# Editing a minibinder against a helix-turn-helix regulator

The starting design was a 94-residue minibinder that could not be placed reliably on its target, a helix-turn-helix transcriptional regulator from Micromonosporaceae.

Target sequence, possibly a single domain: MWHAEDVTVGPTLRRRRLARELNRLREVAGLTIEDAARGAGISMSHLSRVERAHVGVRVPAVKALLGAYGADAETTTQLVDIARDAAQRGWWHRYARAIPDEYATYIGFESDASHIWNFEVISIPGLLQTEEYARAILRGGIARLSDAEIDRRTEVRLRRQTLLHQPDPPSVWIVLDEAAICRRVASAEVMAAQLRRLEQVATLPHVDIQVIPFSVGAHPGTPGSFVVLRFAETGDQDVVYVETMAGALYQESGTDVDTAISAFDRLRAMALGPDDSMMLINQVAKELS

Starting binder: NRLLDALKDFAKYMLEEGDDSVLEDIFKEVLKLSDKYNLSEDQRQALLDAALSIFETVMTKDEPIVKIEVDDGEVHLIDEKGKEYIVKYKVIPD

Predicted complex (target, then binder):
């Protein structure tokens, strides 16, 4: 079920923001890590890891650091609120029995993202799936899931989709290999409904959907599907998510993220434009009738 | 009761080793304790729910939590000024 040791989990967006601001305020105060840690009653090693967003930090420690840095009340309130937010669970944690740990981590990053770039080779992204398509994907997976487990995991997938309709939704850019719209995951009726769902979602101003036709041949996405999660604050590190048979990978290094962004830029350039992509999706849907 | 024993171990973890815990560490510790005590699926879920509430309390309250006492159905967290916070959990028999 859970593969905690198989999951590389980067810092949450909130933890990264807190770490960056604590480091900045320490440097502005002219304090070494040694001086700041001593003044706040924590170890140098702990403060170093906090400033690198590798570990969590409790509100009392944040308050002690900010006192040592001479932070004003407004700054202290803002950073304490960020620290509290970093510790609070999201709606998806109540489904912990139903979803793998790495998927819960993904939903956390997804809910904070300003931009979601997703390339898919063979299936429709979960954020865009109909209920029946999602059930079919889960039934075809490697794990033998009970009907109750399928119901719960389907509910999580559908709940994620409320992201698309919230007041300040992320920008979502999807590039699909043509195989993803052609693979009959389920009955012709389910697949056709799924393709019509793509047409409906593409009318949202913050959603772009493109298809790379078979005629393009080899492209940078042949190694597999991936997601780039981008965040609004310029200092926040983008995250790349990749599912493998061995588990999920999260990549945060500047080199890995830049490689994925470059690959996605290439994929967008090779794909049909949005209107031509919708025409192809519509054509495939009509052929299922 | 194995769930009670697991919660006592989790409380000790939070007080002694969990200073720098992040949410993902909580999931790992719950898995470790579930295996140690051979918890049922319902007991593991109750442990997780309680552990997440304990974690939120420890990480977010204004004063350090210095004592955590686990009783049937309740976890009592006490800060260094003596203020008490209560986390309720579902008791699942062995």

All structures and outcomes here came from computation, not from an assay. Each design was compared with the template, the best design up to that point.

## Design 1: V22S

V22S was predicted to make the binder engage the target about as well as before. The new loop serine lay against target Val55, but this brought no clear advantage, and the starting design remained the template.

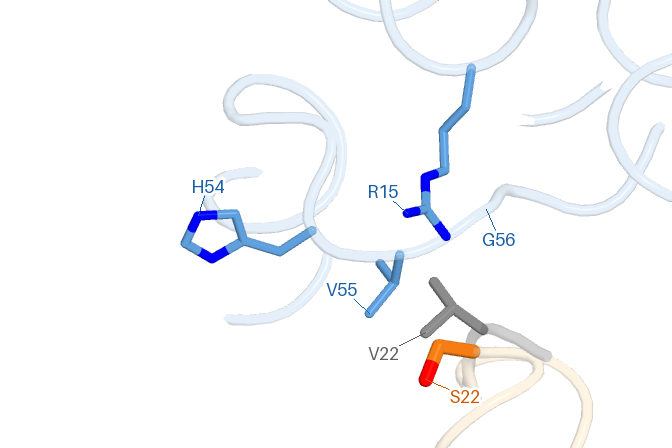
V22S near target Arg15, Val55 and Gly56, with the old side chain gray, the new one orange and target residues blue. Each close-up shows one of several predicted models, with close polar atoms joined by dashes; the text counts only contacts that most of the models share.

## Design 2: E56D

Given E56D, expected binding was essentially unaltered. The edit shortened an acidic side chain in helix 3 while keeping its charge. Neither version settled convincingly on the target, and the template stayed.

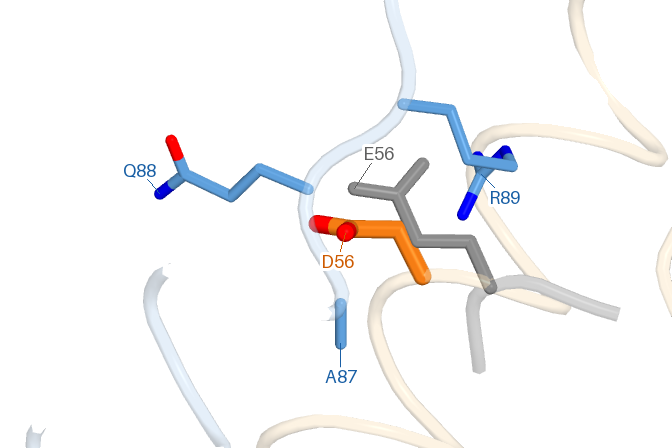
E56D near target Ala87, Gln88 and Arg89.

## Design 3: D49G/L52I

The predicted effect of D49G/L52I on binding was negative, and both edits were dropped. With no dependable placement, contacts could not explain this. Glycine and the beta-branched isoleucine favor helices less than the residues they replaced, so helix 3 may have been destabilized.

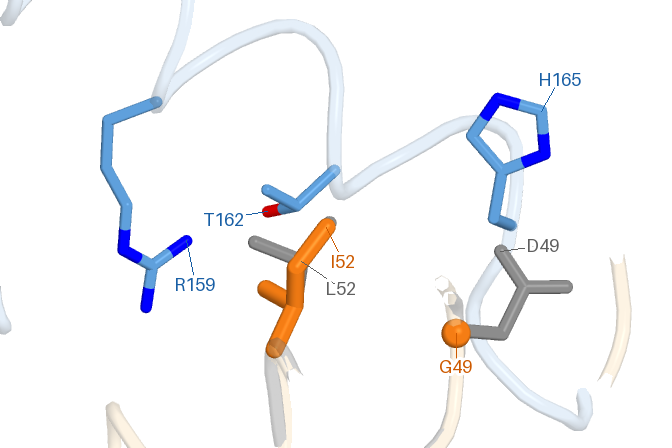
D49G/L52I near target Arg159, Thr162 and His165, with the old binder laid onto the new pose.

## Design 4: R44Y

Modelled engagement of the target by the R44Y variant intensified, and it became the template. Where placement had been uncertain, Tyr44 in helix 3 now rested against target Arg97. An aromatic ring can stack with arginine's flat, charged end, whereas the original arginine may have been repelled.

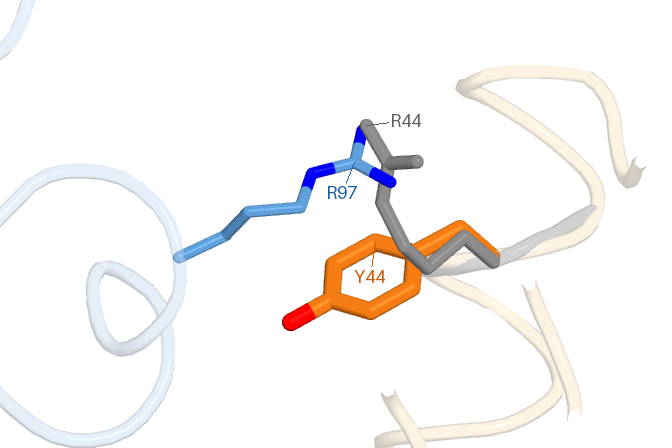
R44Y beside target Arg97, with the old binder laid onto the new pose.

## Design 5: V22S/K61A

Predicted binding with V22S/K61A improved, and both loop edits were carried forward. Ser22 kept valine's contact with target Val55 but not with Arg15. Ala61, like the lysine before it, only grazed target Val59 and Pro60.

Elsewhere, binder Leu23 and Phe27 reached target Val9, and the backbone of binder Asp49 hydrogen-bonded to target Arg89. Binder Asp20 left target Val55 and Gly56, and binder Glu24 lost its salt bridge to target Arg15. Removing a lysine may have suited this basic surface, but V22S had been tried alone only on a different template, so neither edit could be credited separately.

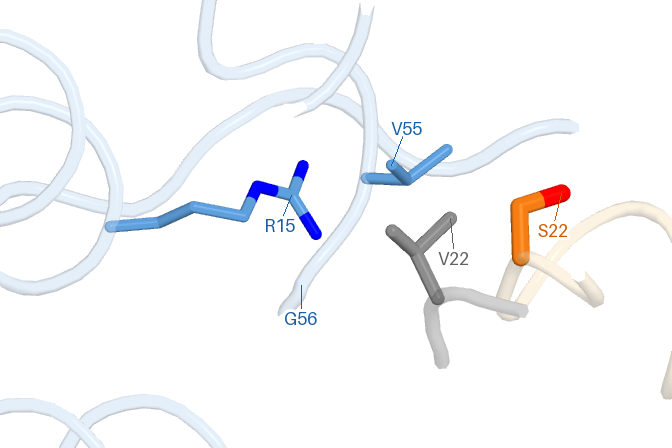
V22S near target Arg15, Val55 and Gly56.

## Design 6: D20Y/T60W

D20Y/T60W made the design bind far worse in the prediction, and was discarded. In the loop, Tyr20 gave up aspartate's hydrogen bond to target Ser43 and leaned on target His46 and Arg49. In helix 3, Trp60 kept threonine's contacts with target Arg84, added a hydrogen bond to that residue's backbone and reached target Gln88. Binder Leu23, Phe27 and Leu52 lost packing, although other contacts formed. Added bulk or the lost negative charge may have been responsible.

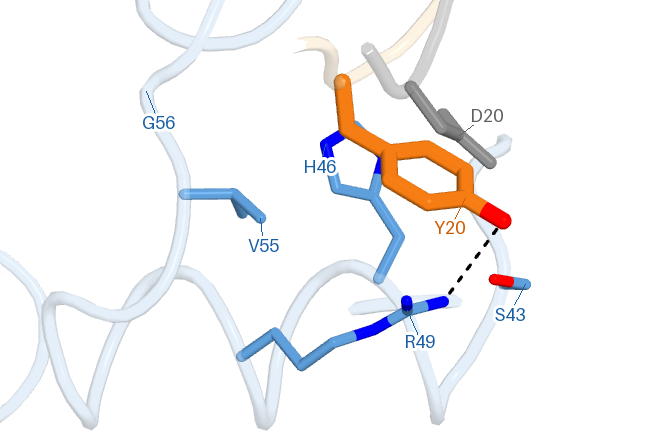
D20Y near target Ser43, His46 and Arg49.

## Design 7: E56M

Given E56M, expected binding was greatly diminished, and the template stayed. Binder Glu56 had lain against target Gln88; with methionine there, the binder no longer had a reliable placement. This suggested that the site preferred a side chain with a polar tip.

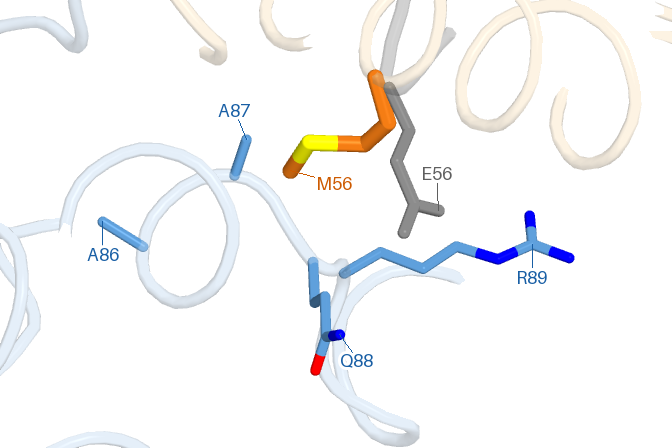
E56M near target Ala87, Gln88 and Arg89, with the variant laid onto the earlier design's pose.

## Design 8: Q45W

The computed effect of Q45W on binding was strongly negative, so glutamine stayed. Gln45 in helix 3 had hydrogen-bonded to the backbone of target Arg94. With tryptophan, placement became uncertain, perhaps because the large ring could not fit where the slender amide had.

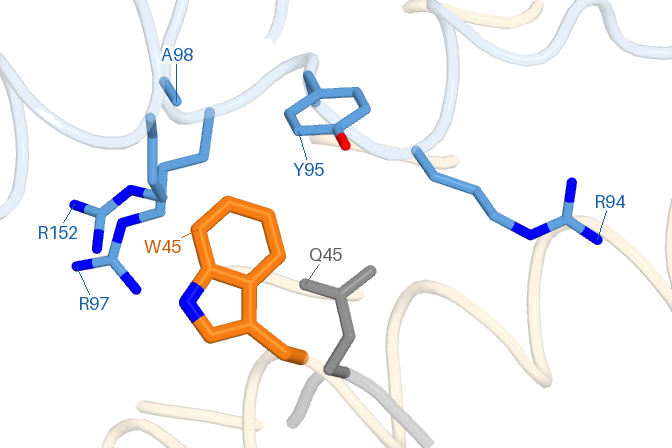
Q45W near target Arg94, Tyr95 and Arg97.

## Design 9: Y13W/L31K

Predicted engagement by the Y13W/L31K variant persisted about unchanged, and neither edit was kept. Binder position 13, in helix 1, made no lasting target contact with either ring. Leu31 in helix 2 had only brushed target Arg97, so there was probably little to lose when lysine failed to engage. The backbone of binder Gly18 gained a hydrogen bond to target Arg58, while packing on target Val9 disappeared.

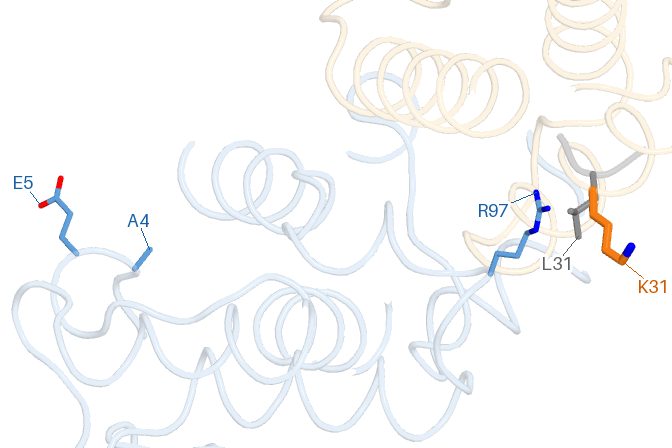
L31K near target Ala4, Glu5 and Arg97.

## Design 10: F27I

Modelled binding with F27I improved, giving a new template. Ile27 in helix 2 kept phenylalanine's packing against target His93 and Ala96 but let go of target Val9. Binder Ser22 and Leu23 also lost contacts. In exchange, binder Asp20 hydrogen-bonded to target His46, and binder Glu56 engaged target Arg89 through a salt bridge and a hydrogen bond to its backbone. The smaller side chain may have let the binder seat more favorably.

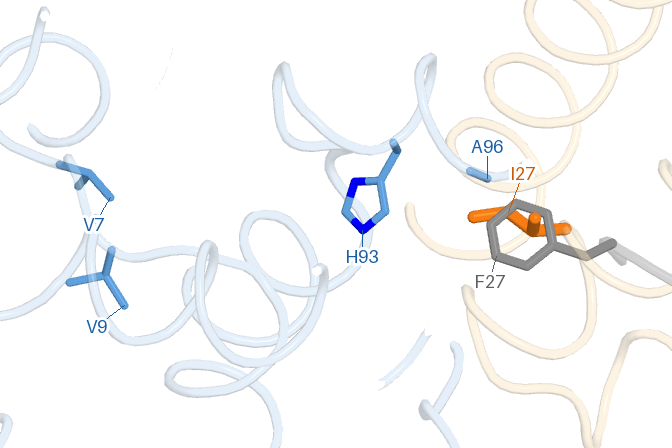
F27I near target Val9, His93 and Ala96.

## Design 11: E24I

E24I was predicted to make the design bind worse, and was dropped. In this template, Glu24 of helix 2 again formed a salt bridge with target Arg15. Isoleucine merely skimmed target Asp101 and Thr105. A new hydrogen bond from the backbone of binder Asp20 to target Arg49 apparently did not repay the lost charge pair.

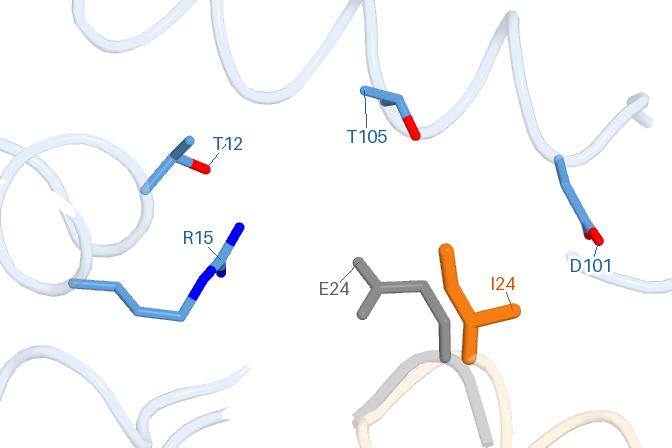
E24I near target Arg15, Asp101 and Thr105.

## Design 12: M14T/L52D

Given M14T/L52D, expected binding was sharply diminished, and the template stayed. Position 14 in helix 1 hardly met target Arg58 before or after. Asp52 kept leucine's contact with target Arg89, added a salt bridge to it and touched target His93. However, binder Leu23 and Ile27 came off that histidine, and binder Ser53 lost its hydrogen bond to target Arg89. The new charge may have disturbed its neighbors, or threonine may have weakened helix 1.

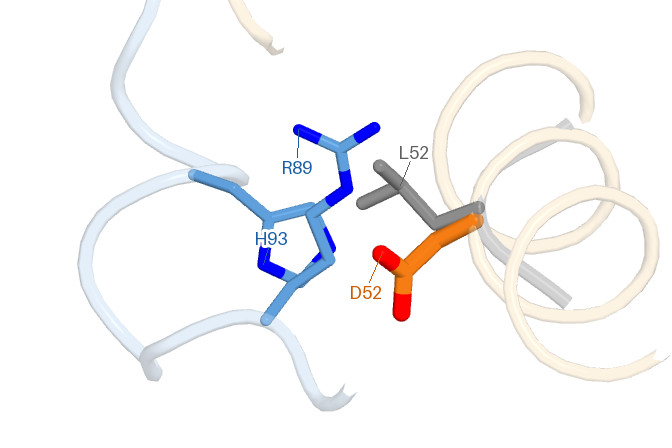
L52D beside target Arg89 and His93.

## Design 13: E56Y

The predicted effect of E56Y on binding was about neutral, so glutamate stayed. Tyrosine lay against target Ala87 and Gln88 but gave up glutamate's bonds to target Arg89, and the backbone of binder Thr60 lost its hydrogen bond to target Arg84. Ring packing may have compensated, and tyrosine, unlike methionine, retained a polar tip.

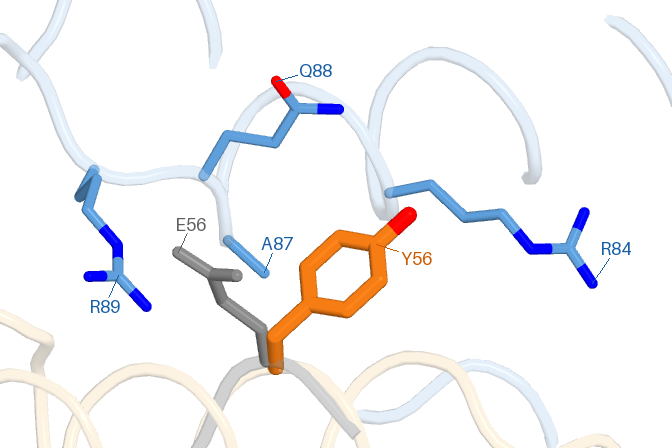
E56Y near target Arg84, Ala87, Gln88 and Arg89.

## Design 14: L23H/L31F

Computed engagement by the L23H/L31F variant strengthened, and both helix 2 edits entered the template. His23 preserved leucine's packing on target His93, added contact with target Ala87 and hydrogen-bonded to the target backbone at Ala87 and Gln88, which a leucine side chain cannot do. Phe31 covered target Ala96 as well as Arg97. Binder Ser21 also gained a backbone-to-backbone hydrogen bond with target Gly56, while binder Asp20 lost its bond to target His46. Either edit, or both, could have supplied the gain.

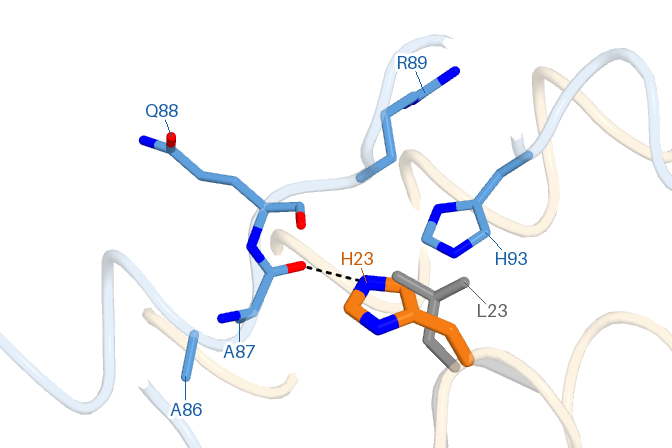
L23H near target Ala87, Gln88 and His93.

## Design 15: F31E

Predicted binding with F31E worsened, and phenylalanine stayed. Glutamate formed a salt bridge with target Arg97 but surrendered the ring's packing on that residue and target Ala96. Broad contact seemed worth more here than a charge pair.

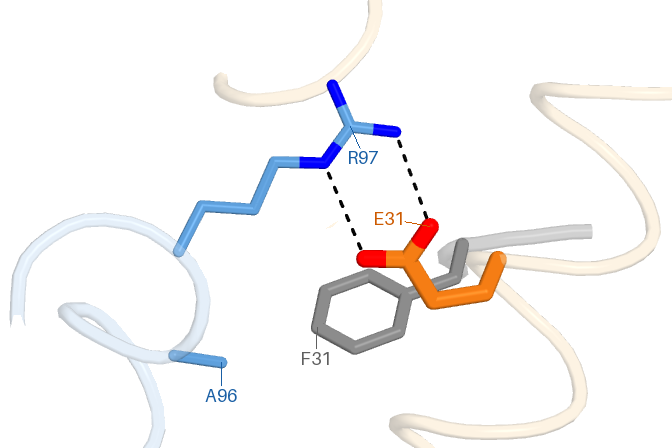
F31E beside target Ala96 and Arg97.

## Design 16: D49W

D49W made modelled binding far worse, and was discarded. Asp49 in helix 3 had only grazed target Arg89 and Arg94, whereas tryptophan pressed against the latter and hydrogen-bonded to its backbone. Binder Tyr44 and Leu52 gained contacts too. Yet binder Ser21, His23 and Glu24 lost their bonds to target Gly56, Gln88 and Arg15, respectively. Bulk on one helix may have levered the other side of the interface away.

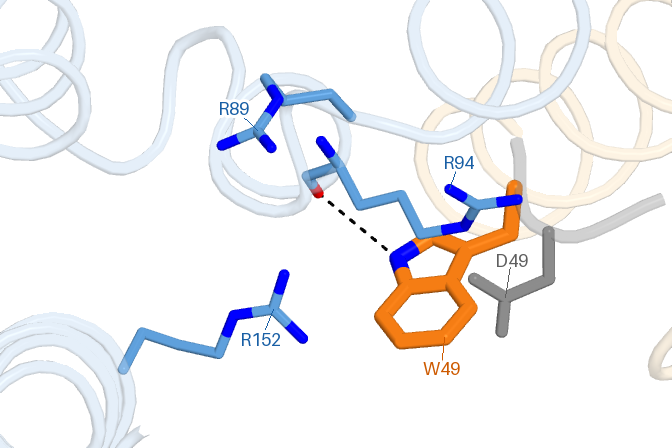
D49W near target Arg89, Arg94 and Arg152.

## Design 17: F31K

Given F31K, expected binding was greatly diminished, and the edit was dropped. Lysine lost the packing on target Ala96 and Arg97 and found no stable partner. Repulsion from that arginine could explain why it fared worse than glutamate. Lysine had been tolerated in Y13W/L31K, perhaps because it then replaced a scarcely engaged leucine.

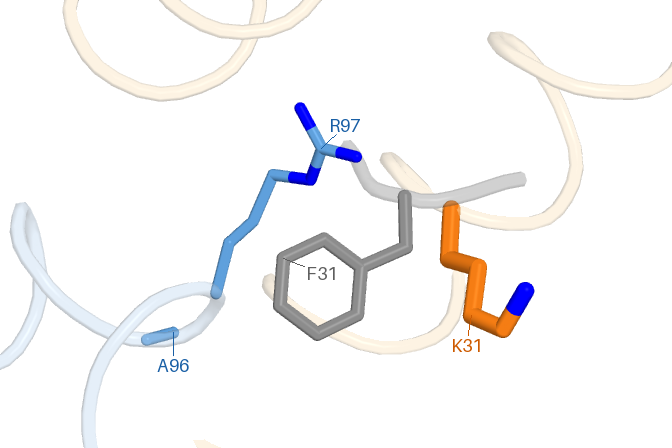
F31K beside target Ala96 and Arg97.

## The best design and what the target wanted

Design 14 ranked highest, carrying V22S/L23H/F27I/L31F/R44Y/K61A. Its predicted binding was far better than the start's, and its interface was modelled with confidence.

Final binder: NRLLDALKDFAKYMLEEGDDSSHEDIIKEVFKLSDKYNLSEDQYQALLDAALSIFETVMTADEPIVKIEVDDGEVHLIDEKGKEYIVKYKVIPD

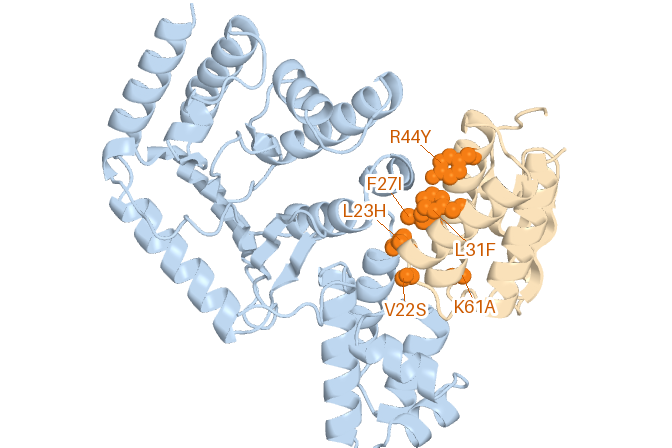
The final complex, with the target pale blue, the binder pale orange and side chains that differ from the start as orange spheres.

The predictions favored nonpolar and aromatic packing along the target helix bearing His93, Ala96 and Arg97: isoleucine at binder position 27 and rings at 31 and 44. Polar side chains that reached the target backbone, binder His23 and Gln45, complemented that packing, although His23 was never tested alone.

Around this patch, the arginine-rich site paired with acids: binder Glu24 with target Arg15, binder Asp20 with target Arg49, and binder Glu56 with target Arg89. Position 56 also accepted tyrosine, but not methionine. Binder Met59, packed on target Gly56 to Arg58 and Ala87, and binder Asp62, bridged to target Lys63 and Arg84, extended the interface but were never varied.

The predictions disfavored tryptophan at binder positions 45 and 49, a charge in place of Phe31, and a hydrophobic replacement for Glu24. A new local contact was a poor guide to predicted binding unless the rest of the interface was checked as well.